# Antibody Fv variants against an archaeal HypC chaperone

The target is an archaeal hydrogenase formation chaperone of the HypC/HybG/HupF family.

Target sequence: MCLAIPGKIIEIKGSTAVIDYGFEKREANASLIDDLKVGDFVIVNAGFVMDKVPEEQALKSLEAWKNAGKNG

The site comprised strand residues E11, I12, K13, T16, V18, E27, N29 and F48, with loop residues G14, S15 and S31 to D34.

Starting Fv: VH: QVQLVQSGAEVKKPGASVKVSCKGSGYLSDEDTIHWVRQAPGQRLEWIGEIFLIFGVAKYNQKFKGRVTLTVDISASTAYMELSSLRSEDTAVYYCARLPPGYLNAGKPPIWGQGTLVTVSS VL: DVVMTQSPLSLPVTPGEPASISCRSSQSLYTEYLGNSLNWYLQKPGQSPQLLIYGGSNRASGVPDRFSGSGSGTDFTLKISRVEAEDVGVYYCMQDKYFPFTFGQGTKVEIK

Binder residues carry HC (heavy chain) or LC (light chain), and unprefixed residues are the target's. Numbering is sequential along each chain. All structures and binding effects were computed rather than measured, and may be mistaken. Each candidate was compared with the template, the best design up to that point.

## 1. LC S37W

The predicted effect of LC S37W was strongly negative. The serine had rested against K13, and with tryptophan the complex could not be reliably modelled. There was probably too little room for the ring.

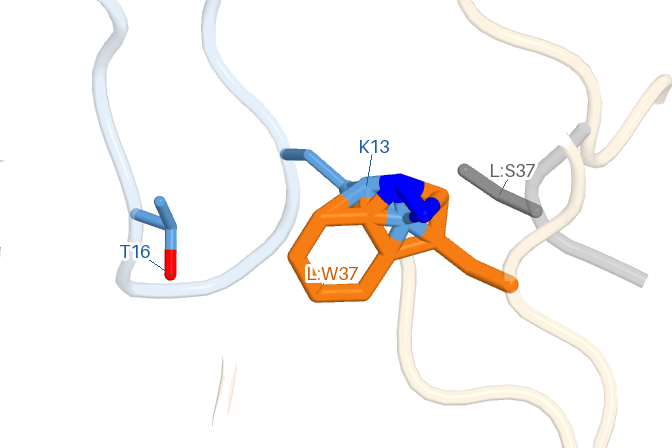
LC S37W near K13 and T16, with the old side chain gray, the new one orange and target residues blue. Throughout, dashed lines are the polar contacts of just the one model drawn; some don't hold up in repeat predictions, and the text doesn't count them.

## 2. HC F52L

HC F52L had a positive predicted effect and entered the template. Phenylalanine had touched N29 and F48, whereas leucine met only F48. The hydrophobic pairing survived, but the contacts did not explain the gain.

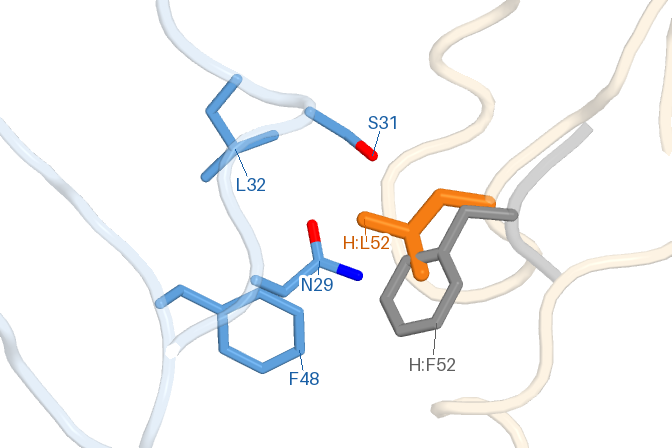
HC F52L with N29, S31, L32 and F48.

## 3. HC P101Q and LC L34F

For HC P101Q with LC L34F, the prediction was positive, and both were carried forward. Glutamine grazed S15 and T16, where proline had made no steady contact. LC F34 kept leucine's backbone hydrogen bond to E11 and its cover of K13, T16 and V18, while trading packing against E27 for E11.

Nearby, LC T31 gained a hydrogen bond to E11 and LC S37 one to K13, and LC Y33 exchanged I10 and K25 for E27. The ring may have seated CDR-L1 better, though neither mutation was tested alone.

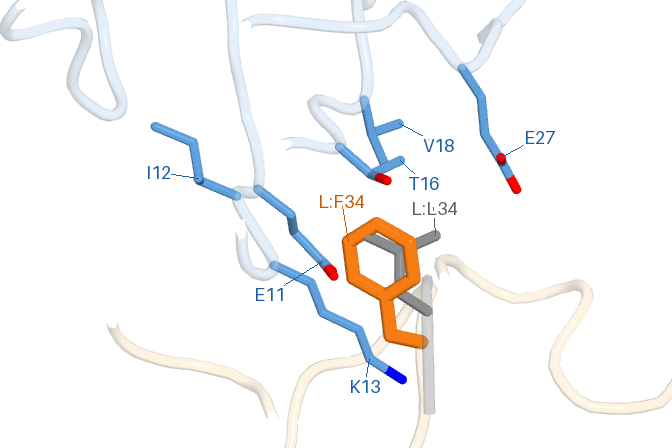
LC L34F with E11, K13, T16, V18 and E27.

## 4. LC T31I and LC F34R

Pairing LC T31I with LC F34R gave a strongly negative prediction. Isoleucine lacked threonine's hydroxyl for bonding to E11. Arginine formed a salt bridge with E27 but left the patch the ring had covered, and LC E32 and LC Y33 lost their backbone bonds to E11. The new charge pair apparently could not compensate.

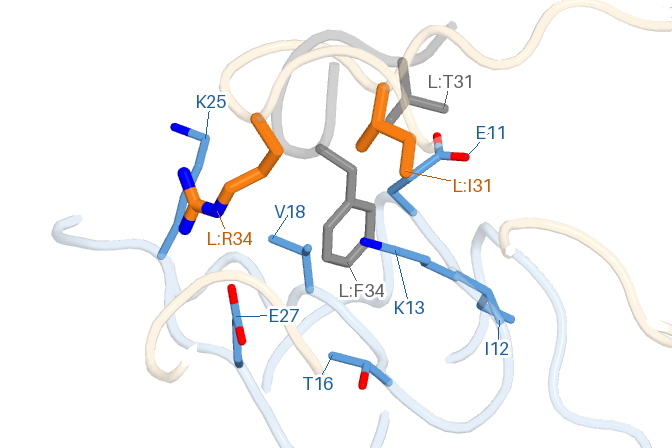
LC F34R and LC T31I with E11, K13, V18 and E27.

## 5. LC T31N

LC T31N was negative in its predicted effect. Asparagine still hydrogen-bonded to E11, but the backbones of LC E32 and LC Y33 no longer did. The longer side chain may have disturbed the loop's fit around that glutamate.

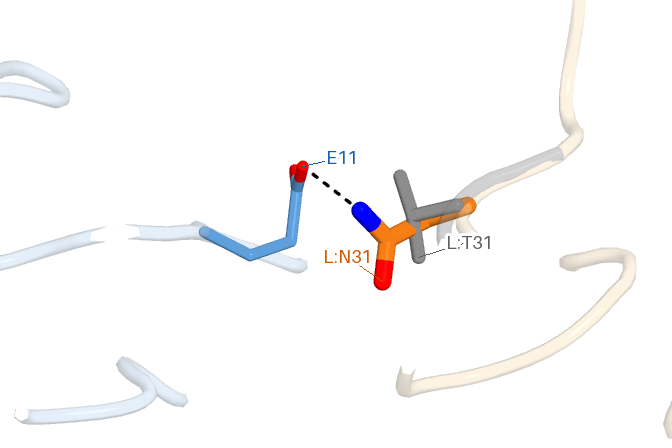
LC T31N beside E11.

## 6. HC F55N and LC F34Y

A large negative effect was predicted for HC F55N with LC F34Y. HC F55 had nestled against L32 and F48, hydrophobic residues that the polar asparagine only skimmed. Tyrosine still covered K13, T16 and V18 but lost E11, and the LC T31 hydrogen bond went too. Either mutation could have been responsible.

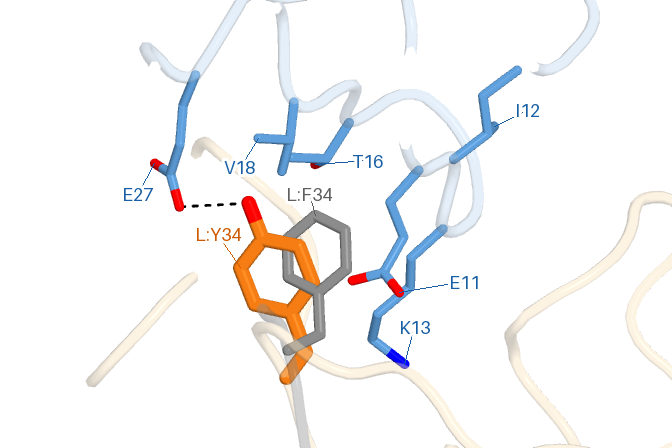
LC F34Y with E11, K13, T16 and V18.

## 7. HC F55L and LC T31R

The candidate carrying HC F55L and LC T31R had a strongly negative prediction. No dependable binding arrangement emerged. Leucine offered L32 and F48 less surface than the ring had, and arginine may have been too long for threonine's place beside E11.

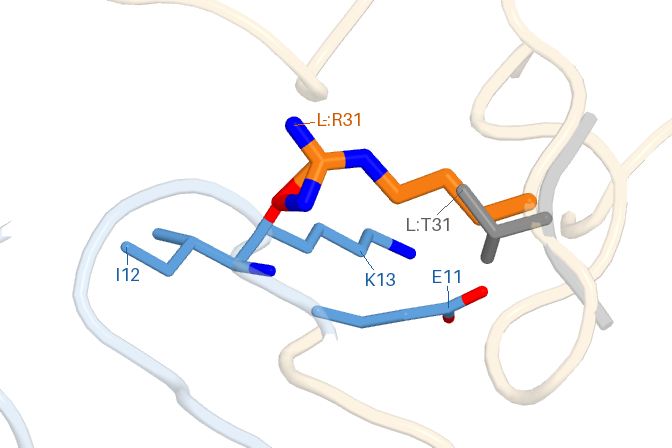
LC T31R with E11, I12 and K13.

## 8. HC L104K and HC N105Q

Together, HC L104K and HC N105Q were predicted to be about neutral, and were not kept. Lysine merely brushed E27, as leucine had, and HC position 105 stayed free of steady contact.

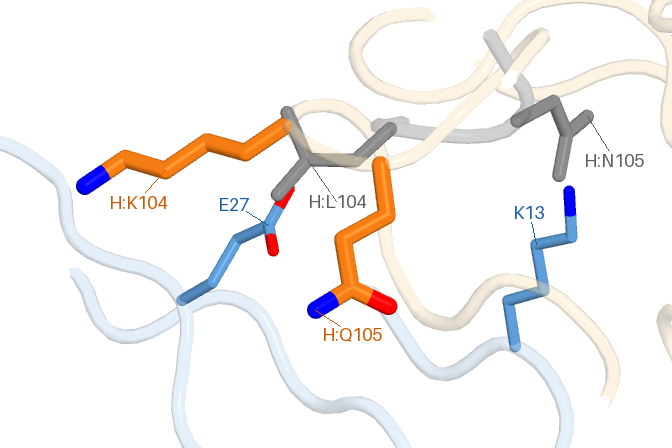
HC L104K and HC N105Q with K13 and E27.

## 9. LC T31S

LC T31S left the prediction essentially unchanged, so threonine stayed. Serine gave up packing against E11 but preserved the hydrogen bond, suggesting that the hydroxyl mattered more than the methyl. The acidic LC E32 came near E11 without evident cost.

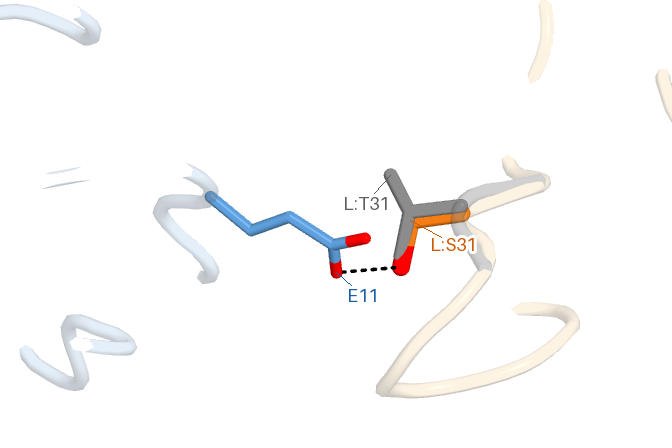
LC T31S beside E11.

## 10. LC F34E

On its own, LC F34E had a strongly negative predicted effect. The backbone bond to E11 remained, but contact with T16 and V18 vanished, as did the hydrogen bond from LC S37 to K13. The new carboxylate lay close to E27, so repulsion probably compounded the loss of nonpolar cover.

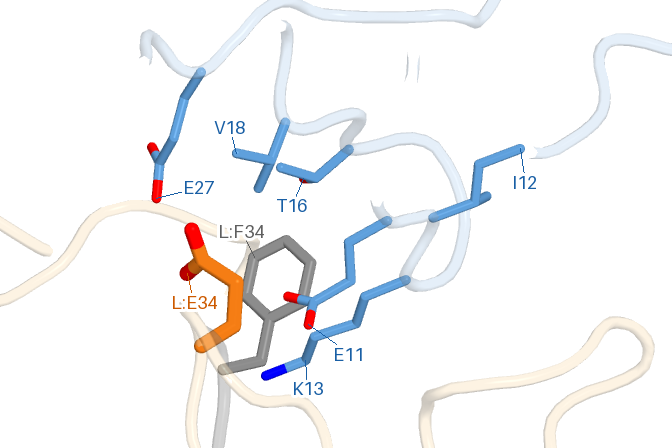
LC F34E with E11, K13, T16, V18 and E27.

## 11. HC F55Y and HC Y103F

The aromatic swaps HC F55Y and HC Y103F gave a roughly neutral prediction, and the template stood. HC Y55 still lay against L32 and F48, while HC F103 stayed on E27 and added a backbone bond to it. The ring hydroxyls seemed to matter little.

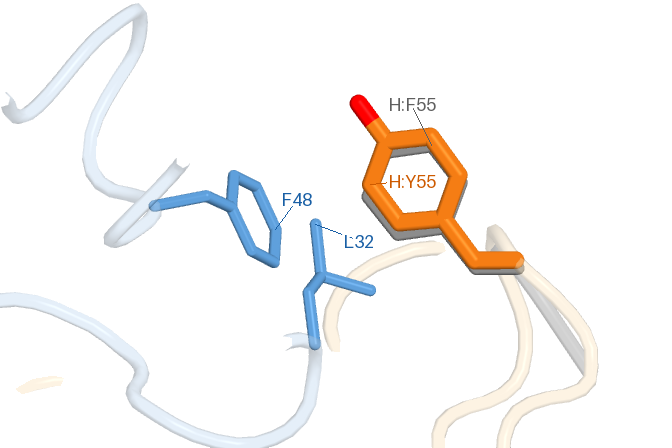
HC F55Y with L32 and F48.

## 12. LC F34Y and LC S37K

With LC F34Y and LC S37K, the predicted effect was strongly negative. The Fv could not be placed with confidence, leaving its contacts unknown. Both original residues had touched K13, and a lysine replacing the hydrogen-bonded serine could have crowded or repelled it. Tyrosine's share was unclear.

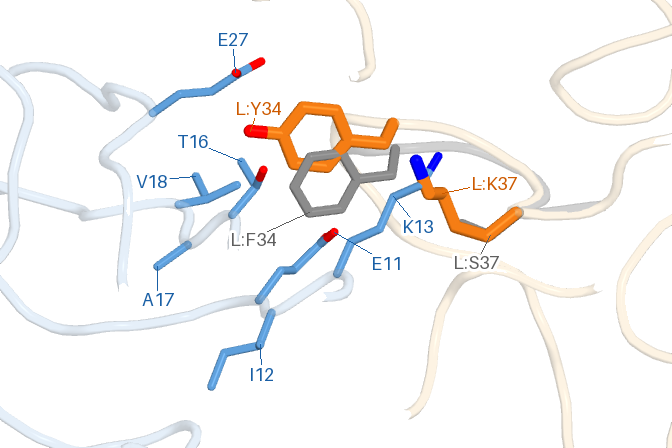
LC F34Y and LC S37K laid onto the template's pose, with E11, K13, T16 and V18.

## 13. LC F34A and LC F99Y

LC F34A plus LC F99Y produced a large negative predicted effect. Alanine scarcely reached E11 and K13, and HC Y103 took over contact with K13, T16 and V18. LC Y99 stayed against G14 and S15 and bonded to the S15 backbone, but hydrogen bonds from HC E50 to S15 and LC T31 to E11 disappeared. Removing the ring was a plausible, though unisolated, cause.

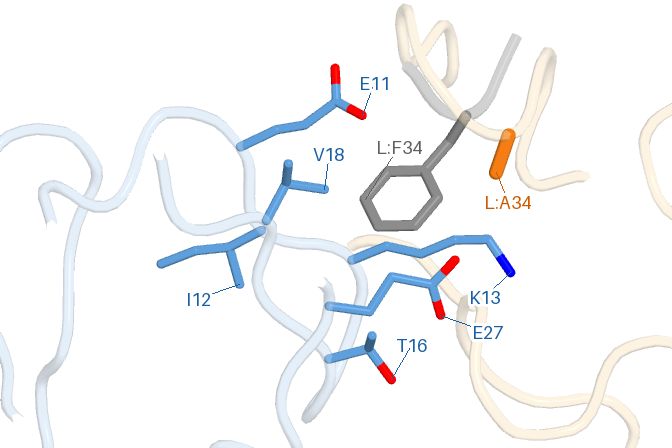
LC F34A with E11, K13, T16 and V18.

## 14. HC G102Q and HC N105W

Little change was predicted for HC G102Q with HC N105W, and neither was retained. Glycine had lightly touched K13 and E27, and glutamine grazed only E27. Tryptophan, like asparagine, found no steady partner, so the added bulk apparently went unused.

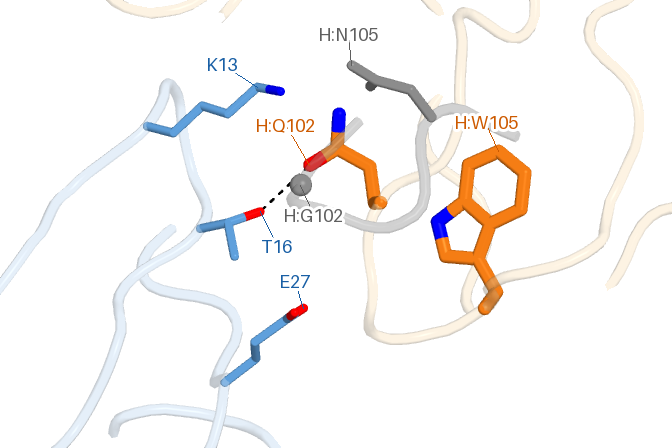
HC G102Q and HC N105W with K13, T16 and E27.

## 15. HC G102W and LC F34N

The prediction for HC G102W with LC F34N was strongly negative. Tryptophan leaned on K13, and asparagine hydrogen-bonded to E11 and E27. However, phenylalanine's packing across the strands was gone, along with the LC T31 bond to E11. Polar contacts seemed a poor replacement, though the tryptophan may also have hurt.

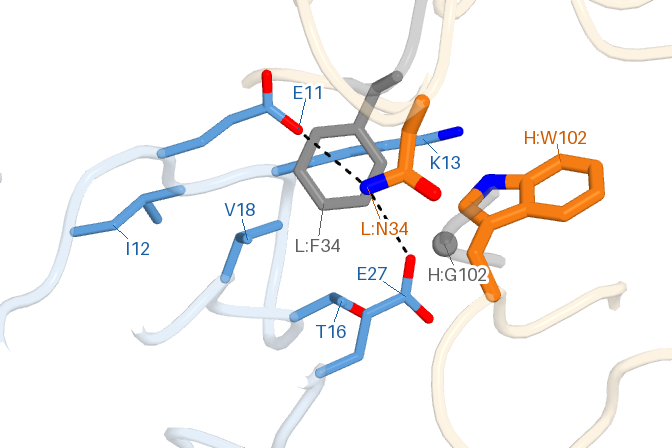
LC F34N and HC G102W with E11, K13, V18 and E27.

## 16. LC T31S and LC F99L

Combining LC T31S and LC F99L had a near-neutral predicted effect, leaving the template in place. Serine again bonded to E11, and leucine held G14 while releasing S15. Also lost, apparently harmlessly, were LC F34's packing against E11 and HC K59's bond to the backbone of target S31.

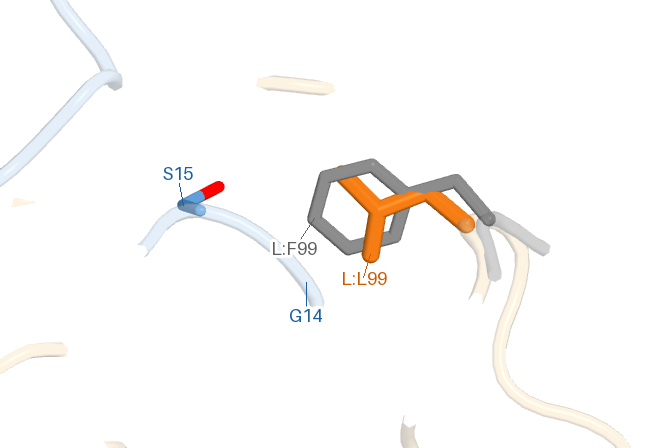
LC F99L with G14 and S15.

## 17. HC Y103K and LC K97L

HC Y103K with LC K97L had a positive predicted effect, and this candidate became the template. HC K103 replaced tyrosine's packing against E27 with a backbone hydrogen bond. LC L97 preserved the backbone-to-backbone bond with G14 and added contact with K13. Removing a positive charge near K13 or adding one near E27 may have helped, but the two mutations were not separated.

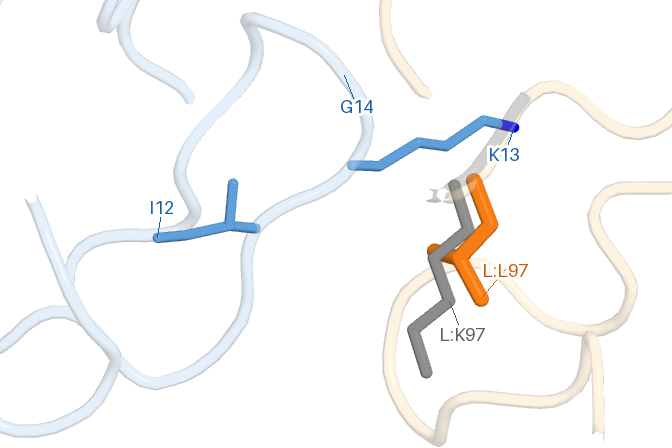
LC K97L with I12, K13 and G14.

## 18. HC F55M and LC Y33R

Against that template, HC F55M with LC Y33R gave a negative prediction. Methionine maintained contact with L32 and F48. Arginine retained E11 and V18 but lost tyrosine's packing and hydrogen bond with E27, and brought its positive charge near K25. LC E32 also approached E11. Repulsion was a likely contributor, although a cost from methionine could not be excluded.

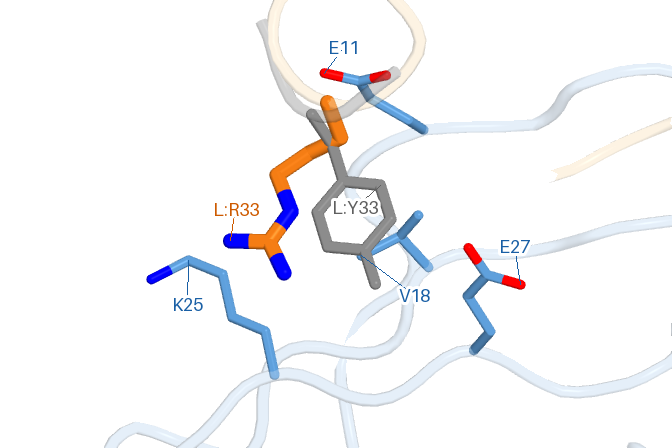
LC Y33R with E11, V18, K25 and E27.

## The final design

Candidate 17 was the best overall, with a strongly positive predicted effect relative to the start. It carried HC F52L, HC P101Q, HC Y103K, LC L34F and LC K97L.

Final Fv: VH: QVQLVQSGAEVKKPGASVKVSCKGSGYLSDEDTIHWVRQAPGQRLEWIGEILLIFGVAKYNQKFKGRVTLTVDISASTAYMELSSLRSEDTAVYYCARLPQGKLNAGKPPIWGQGTLVTVSS VL: DVVMTQSPLSLPVTPGEPASISCRSSQSLYTEYFGNSLNWYLQKPGQSPQLLIYGGSNRASGVPDRFSGSGSGTDFTLKISRVEAEDVGVYYCMQDLYFPFTFGQGTKVEIK

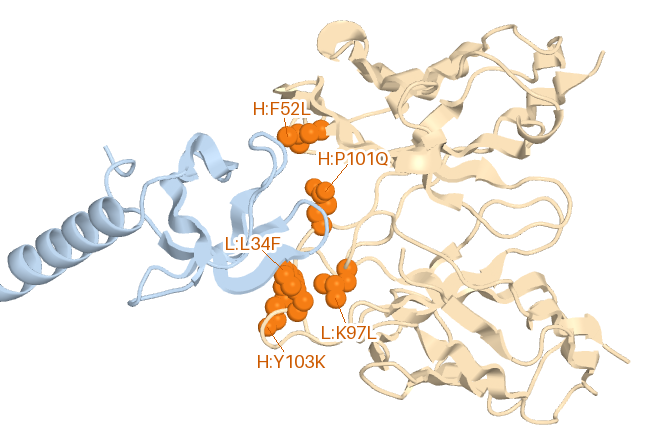
The final complex, with the target pale blue, the binder pale orange and side chains that differ from the start as orange spheres.

## What this target wants from a binder

The predictions favored a CDR-L1 fitted closely around E11 and K13. That meant threonine or serine at LC 31, backbone bonds to E11 from LC 32 and LC 33, tyrosine at LC 33, phenylalanine at LC 34 over T16 and V18, and a small serine at LC 37. In CDR-L3, leucine at LC 97 lay against K13, and phenylalanine or leucine served at LC 99.

On the heavy chain, they favored leucine at HC 52 and an aromatic ring at HC 55 for the L32 and F48 patch, with lysine at HC 103 near E27. The salt bridges from LC D96 to K13 and HC K59 to D34, and the HC E50 bond to S15, were part of the modelled interface but came from positions never varied. HC 104 and HC 105 tolerated change without benefit.

The clearest things to avoid were an acid at LC 34, tryptophan at LC 37 and asparagine at LC 31. Paired mutations also argued, less directly, against small, polar or basic residues at LC 34, even tyrosine, and against positive charge at LC 31, LC 33 or LC 37.